Biochemist: The target is bacterial serine acetyltransferase: MSQCFNAINKYRRAHWLYEHKFRSLARIYEMWIYLIHNSFIPPECEIGEGTTFGYKGIGVVVHKRAKIGKNCVIAQGVTIGGRGGHYDVPEIGDNCYIGAGAKVLGPITLGDNVVVGANAVMTKSAPSNTVWAGVPARLIRSSACVVATSDDAVINEI

The starting minibinder is: IRRLISSLSRRSSISSLIKFKEILQRYINKALDNGKTDDETKAFAFVYLDIVEFIRILTGSDLTDEEIKTIKRIRKILEK

Here is the predicted structure of the unmutated complex.
Amino acid sequence: MSQCFNAINKYRRAHWLYEHKFRSLARIYEMWIYLIHNSFIPPECEIGEGTTFGYKGIGVVVHKRAKIGKNCVIAQGVTIGGRGGHYDVPEIGDNCYIGAGAKVLGPITLGDNVVVGANAVMTKSAPSNTVWAGVPARLIRSSACVVATSDDAVINEI
Amino acid sequence: IRRLISSLSRRSSISSLIKFKEILQRYINKALDNGKTDDETKAFAFVYLDIVEFIRILTGSDLTDEEIKTIKRIRKILEK
Repeated sequence: MSQCFNAINKYRRAHWLYEHKFRSLARIYEMWIYLIHNSFIPPECEIGEGTTFGYKGIGVVVHKRAKIGKNCVIAQGVTIGGRGGHYDVPEIGDNCYIGAGAKVLGPITLGDNVVVGANAVMTKSAPSNTVWAGVPARLIRSSACVVATSDDAVINEI
Repeated sequence: IRRLISSLSRRSSISSLIKFKEILQRYINKALDNGKTDDETKAFAFVYLDIVEFIRILTGSDLTDEEIKTIKRIRKILEK
């Protein structure tokens, strides 16, 4: 059984509809996501294959110009948004984990394999293979401890 | 939350959703019988899948045999 109630499924259909010039229908899907999940996930944003939302995508906000890579996990209550006075918005690489309630804000880039702790507020770019936590977020760990194990238990501790 | 679900489940509203689903079902099956796999057919297929899911949420009903058959046909064209 696929995740039939996850907001990612409706986003995927909305994004396809938007890219194939069915834009009014894509806006209806955006409204469905809002009504069902209380989330704002516009069809314009780019979300890579394999990326999904934790807890069906409850309370997620994504900027229409945001880019999220492949195989990420975006937990519930996450905001990926701009910051006042700046046009550019976040770009997130592949294989990232964005913890529950975390905020990724402003013209920043997260590399690949980045972990953002629950309720962390990212206002600075993060290199690949790093772990960040806190308000404002600070580097907790870098490189080999985060990367390349099936035992990513470190993610659960943040 | 219950009040919102109650208002959506009023008989006339659900009846309209079911009728719309049946119209889409006929259109999609006719298009597929004629070998059409264009973007328009795929767009209507997406709407059909989501309307069926929404009806199931509102009514608690399982998929019908016709819905299962149509969904299987749709999956084939969307996997290409």

Structural biologist: All the structures and outcomes here are computed predictions, untested by experiment.

Biochemist: In the first trial, does E40F + E53V improve the binder's predicted affinity?

Structural biologist: No, it holds steady. On the binder's second helix, E40 only grazes target F22, whereas F40 rests against it. Meanwhile, V53 gives up glutamate's contact with target C4 and its salt bridge to K10. A gain may offset a loss, but neither substitution is isolated.

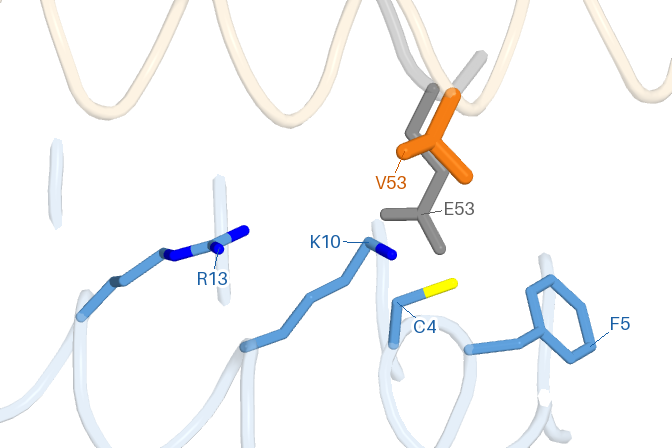
E53V near target C4, F5, K10 and R13, with the old side chain gray, the new one orange and target residues blue. The close-ups each come from a single predicted structure, whose polar contacts are dashed; the description keeps to bonds found in a majority of the models.

Biochemist: Does D39L + V47N raise, lower or preserve predicted binding?

Structural biologist: It lowers it. Binder D39 lies against target W16, H20 and F22, while V47 touches L25 and makes a backbone hydrogen bond to Y29. The variant cannot be placed reliably. Polar asparagine may suit the greasy L25 poorly, though either substitution could be responsible.

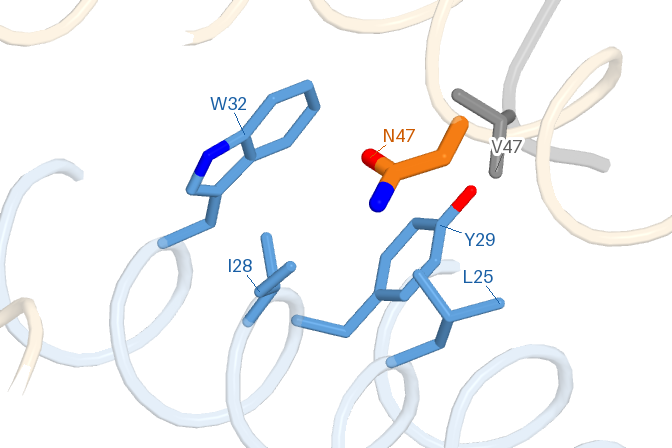
V47N beside target L25, I28, Y29 and W32.

Biochemist: Should I5V go into affinity maturation?

Structural biologist: That is optional, as predicted binding seems unaffected. Neither side chain at this first-helix position keeps in contact with the target. The starting sequence remains the working design.

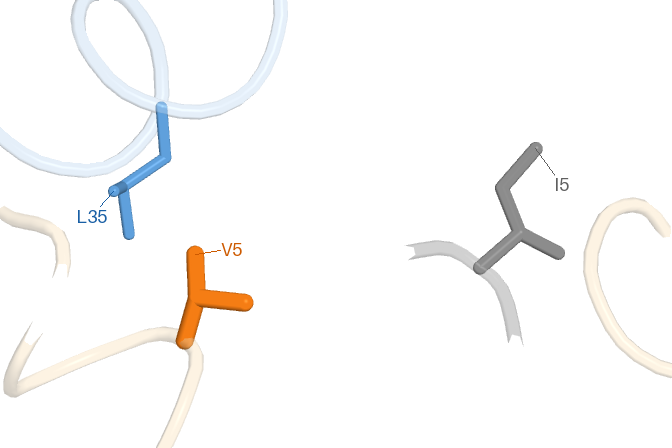
I5V near target L35, with the old binder overlaid on the new pose.

Biochemist: Does D50Q + E53F retain, exceed or fall short of the working design's predicted binding?

Structural biologist: It falls short. Binder D50 sits among target K10, R13, Y29 and W32, forming salt bridges with the first two and a hydrogen bond with Y29. E53 also pairs with K10. Removing both charges may cost more than the replacements return, but the new pose is too uncertain to tell.

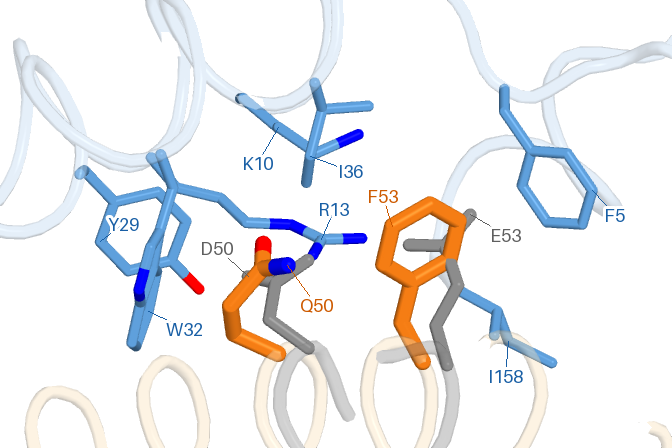
D50Q + E53F with target K10, R13, Y29 and W32.

Biochemist: With I5V + E40Y, would binding suffer?

Structural biologist: No, it is predicted to improve, and this becomes the working design. Binder V5 stays out of contact, while Y40 settles against target F22, which glutamate hardly reached. Since I5V alone was neutral, the likelier source of the gain is tyrosine, whose ring offers F22 a broad aromatic surface.

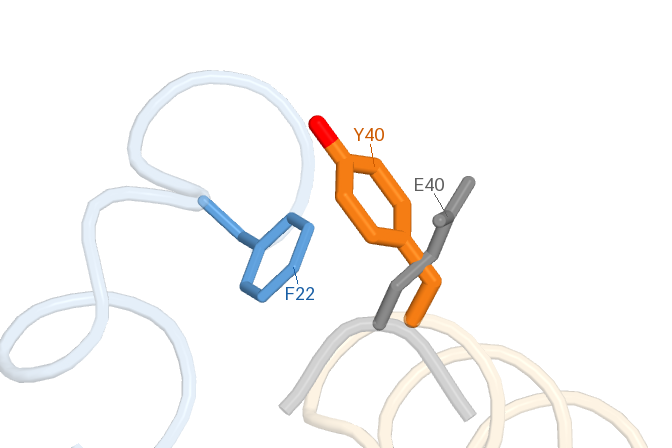
E40Y beside target F22.

Biochemist: Would F46E be preferred over the working design for engaging the target?

Structural biologist: No, the working design is predicted to bind better. Binder F46 nestles among target R13, W16 and L17, with a backbone hydrogen bond to Y29. Glutamate keeps only a salt bridge to R13, and the pose shifts. Binder F20 reaches target L25 and Y40 moves from F22 to W16, while D39 loses both W16 and F22. One ion pair apparently cannot replace the ring.

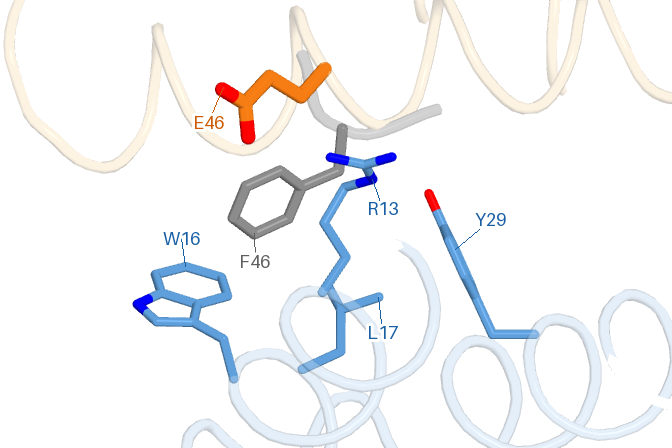
F46E among target R13, W16, L17 and Y29.

Biochemist: Does L49Y + I51R improve affinity?

Structural biologist: No, predicted affinity drops. Binder L49 leans on target R13, and I51 on W32. The variant has no dependable pose, so I can only suggest that the bulkier tyrosine or the charged arginine disturbs these contacts.

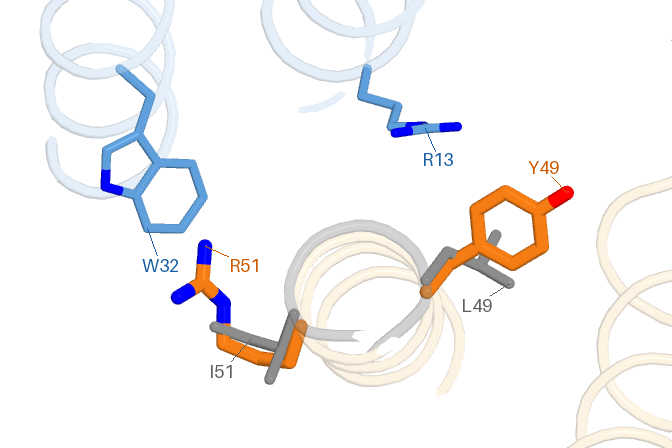
L49Y + I51R near target R13 and W32.

Biochemist: Which way does D39Q + K42E move binding?

Structural biologist: Sharply down, in the prediction. Binder D39 and K42 both touch target W16, and D39 also meets F22. Lysine can lay its long chain and positive charge against a tryptophan ring, which glutamate would imitate poorly. That is conjecture, since two residues change and the pose is unresolved.

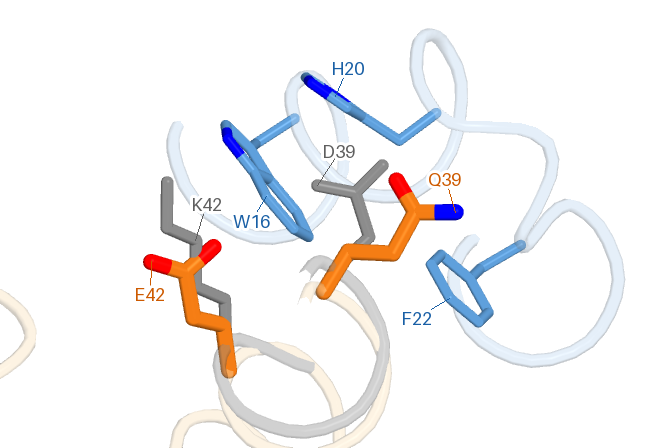
D39Q + K42E beside target W16, H20 and F22.

Biochemist: Is D39V + A43F worth taking into maturation?

Structural biologist: No, it seems to undermine predicted binding. Binder A43 fits against target F22, alongside D39. Phenylalanine may crowd a spot where a methyl group suffices, or losing aspartate may hurt. No trustworthy pose emerges to settle it.

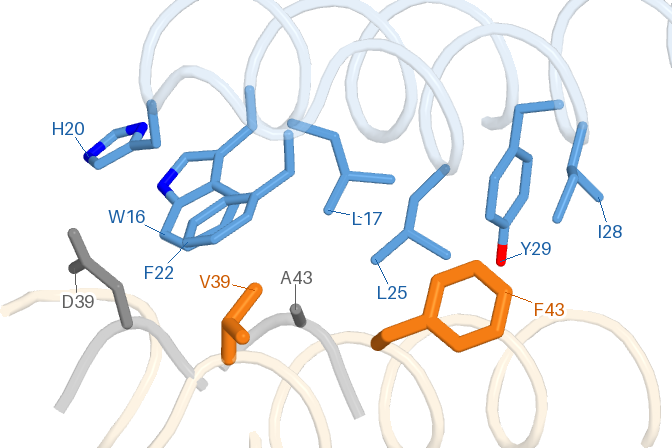
D39V + A43F near target W16, H20, F22 and L25.

Biochemist: How does R75Y measure up to the working design?

Structural biologist: It retains about the same predicted binding and is not adopted. R75, on the binder's third helix, has no lasting target contact, and tyrosine merely brushes target R13, probably too lightly to matter.

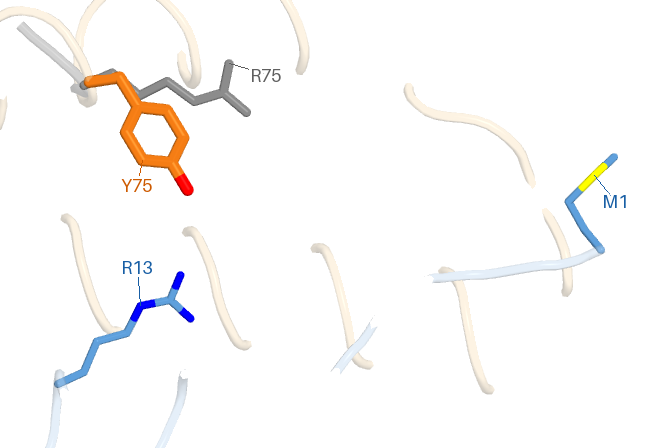
R75Y near target M1 and R13.

Biochemist: Would binding suffer with F46Y + D50E?

Structural biologist: Yes, it is predicted to suffer badly. Binder F46 and D50 both engage target R13 and Y29. The added hydroxyl and longer acid might strain this shared site, but the variant cannot be positioned with confidence, and neither substitution can be singled out.

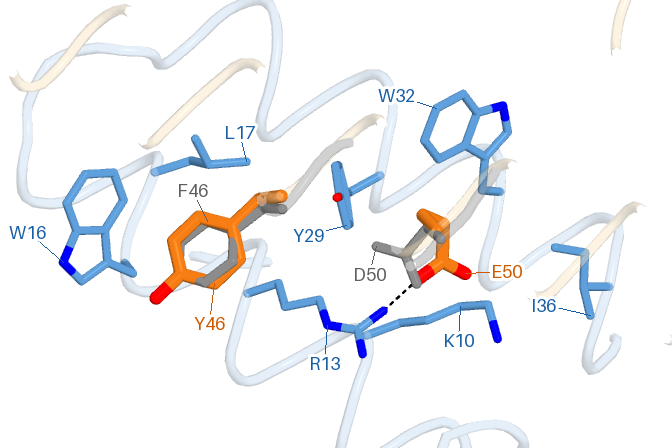
F46Y + D50E with target K10, R13, W16, Y29 and W32.

Biochemist: Would you choose V47M over the working design?

Structural biologist: No, the working design has the better predicted binding. Binder V47 sits against target L25, and with methionine the pose becomes uncertain. Together with the earlier asparagine variant, this suggests a need for a side chain that is compact as well as nonpolar.

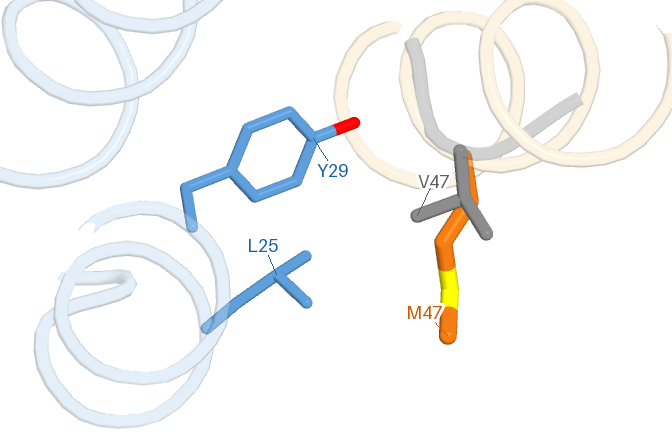
V47M beside target L25 and Y29.

Biochemist: Does affinity improve with D39R + F46Y?

Structural biologist: No, the computed affinity falls. Arginine reverses the charge and adds bulk where binder D39 meets target W16 and F22, while tyrosine adds a hydroxyl to the ring beside R13, W16 and L17. With no reliable pose, the cause stays open.

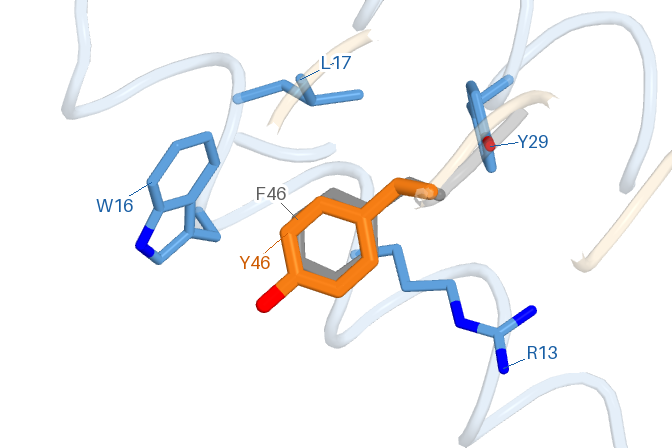
F46Y among target R13, W16, L17 and Y29.

Biochemist: Does D50L raise, lower or preserve binding?

Structural biologist: It raises predicted binding greatly and becomes the working design. Leucine gives up aspartate's salt bridges to target K10 and R13 and its hydrogen bond to Y29, keeping contact with the rings of Y29 and W32. The pose shifts. Binder F46 now presses on Y29, E53 hydrogen-bonds to W32, and I57 moves from target F5 to W32, while V47 loses its backbone bond to Y29.

Burying a charge beside aromatic rings means stripping away its water, a cost leucine probably avoids. That also fits the poorer variants carrying polar glutamine or glutamate here, though each had a second substitution.

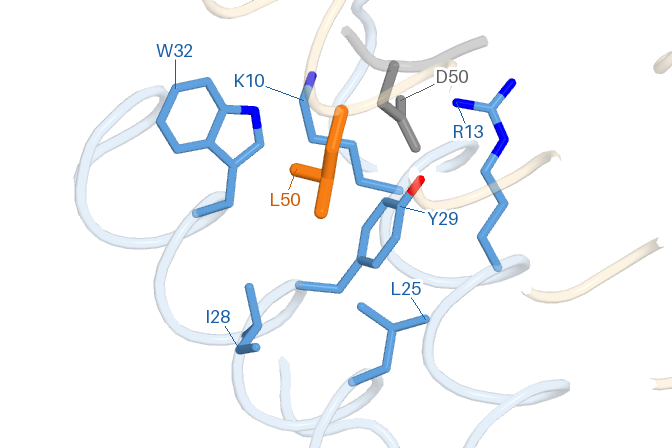
D50L among target K10, R13, Y29 and W32.

Biochemist: Should F46D + E79R go forward to maturation?

Structural biologist: No, it seems to undermine predicted binding severely. Aspartate removes the binder ring that contacts target R13, W16, L17 and Y29. E79, in the binder's tail, forms a salt bridge with R13, which arginine would be expected to repel. Both could hurt, although no credible pose shows how.

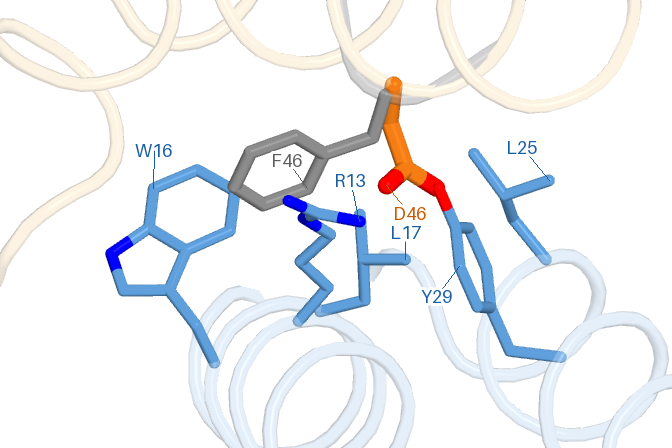
F46D near target R13, W16, L17 and Y29, with the variant overlaid on the earlier design's pose.

Biochemist: Does F46Y + I68K match, exceed or trail the working design?

Structural biologist: It exceeds its predicted binding and takes over as the working design. Binder Y46 keeps all of phenylalanine's contacts. On the third helix, K68 reaches target M1, where isoleucine had no regular contact. Binder L63 and I71 also gain M1, and L49 gains C4.

The gain may come from this wider hold on the target's N-terminus, but neither substitution is isolated. Tyrosine evidently fits in this background, so its earlier setbacks may reflect the accompanying substitutions or the absence of L50.

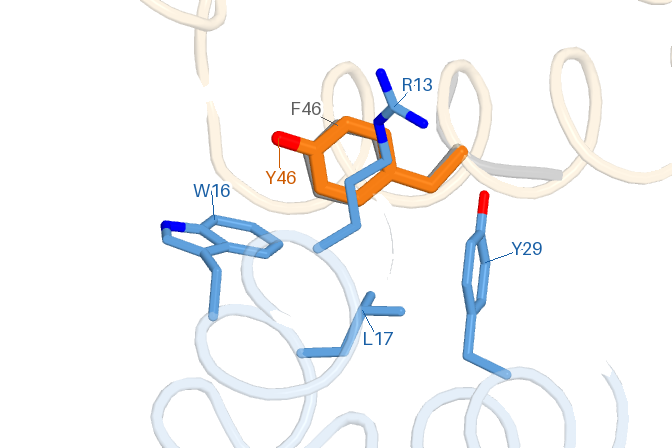
F46Y against target R13, W16, L17 and Y29.

Biochemist: Would R2Y + R3H harm binding?

Structural biologist: No, it is predicted to hold steady, and the pair is not kept. Both positions lie on the binder's first helix, without consistent target contact before or after.

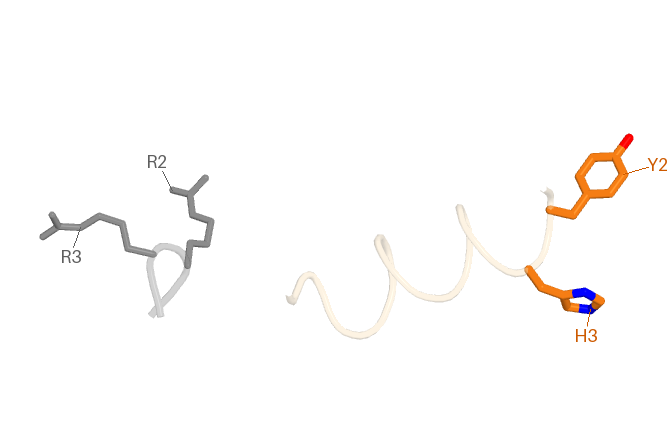
R2Y + R3H, with the old binder overlaid on the new pose and no target residue close enough to draw.

Biochemist: Would L4H be preferred for engaging the target?

Structural biologist: No, neither version is predicted to bind better, so the working design stays. Binder position 4 makes no sustained contact with either side chain. Binder K68 loses its touch on target M1, which suggests that this particular contact matters little.

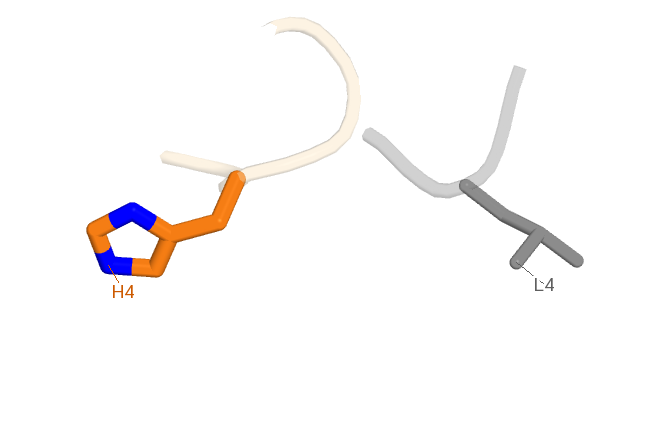
L4H, with the old binder overlaid on the new pose and no target residue near enough to show.

Biochemist: Which design is best overall?

Structural biologist: The one carrying I5V + E40Y + F46Y + D50L + I68K, which has a confidently modelled interface and far better predicted binding than the start: IRRLVSSLSRRSSISSLIKFKEILQRYINKALDNGKTDDYTKAFAYVYLLIVEFIRILTGSDLTDEEKKTIKRIRKILEK

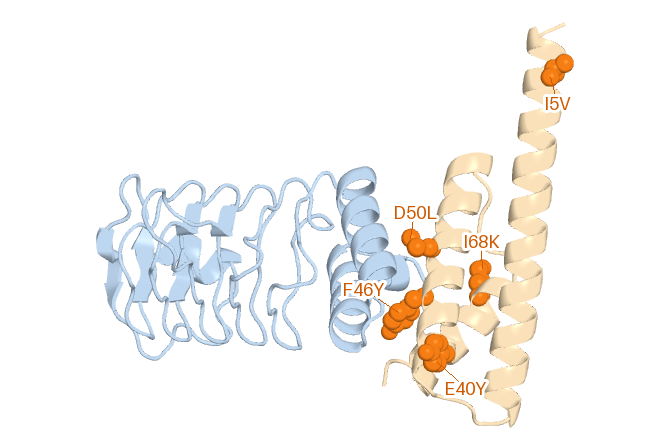
The final complex, with the target pale blue, the binder pale orange and side chains that differ from the start as orange spheres.

Biochemist: What does this target want from a binder?

Structural biologist: The predictions favor a largely nonpolar face on the binder's second helix, matched to the target's aromatic residues. Position 46 suits phenylalanine or tyrosine against target R13, W16, L17 and Y29. Position 50 gains most from leucine against Y29 and W32, with binder F54 and I57 also covering W32. Target F22 appears to welcome tyrosine at binder position 40, and L25 a compact valine at 47.

Around that core, the favored design keeps binder D39, K42 and A43 by target W16 and F22, and L49 by C4 and R13, though those positions were changed only in pairs. Binder E53 and E79 supply salt bridges to target K10 and R13, while L63 and I71 cover the target's N-terminus.

The predictions argue against an acid at binder position 46, a charge at 50 and a longer chain at 47, and less firmly against polarity at 47, bulk at 43 or reversed charges at 42 and 79. The substitutions tried at the start of the first helix offer little on their own.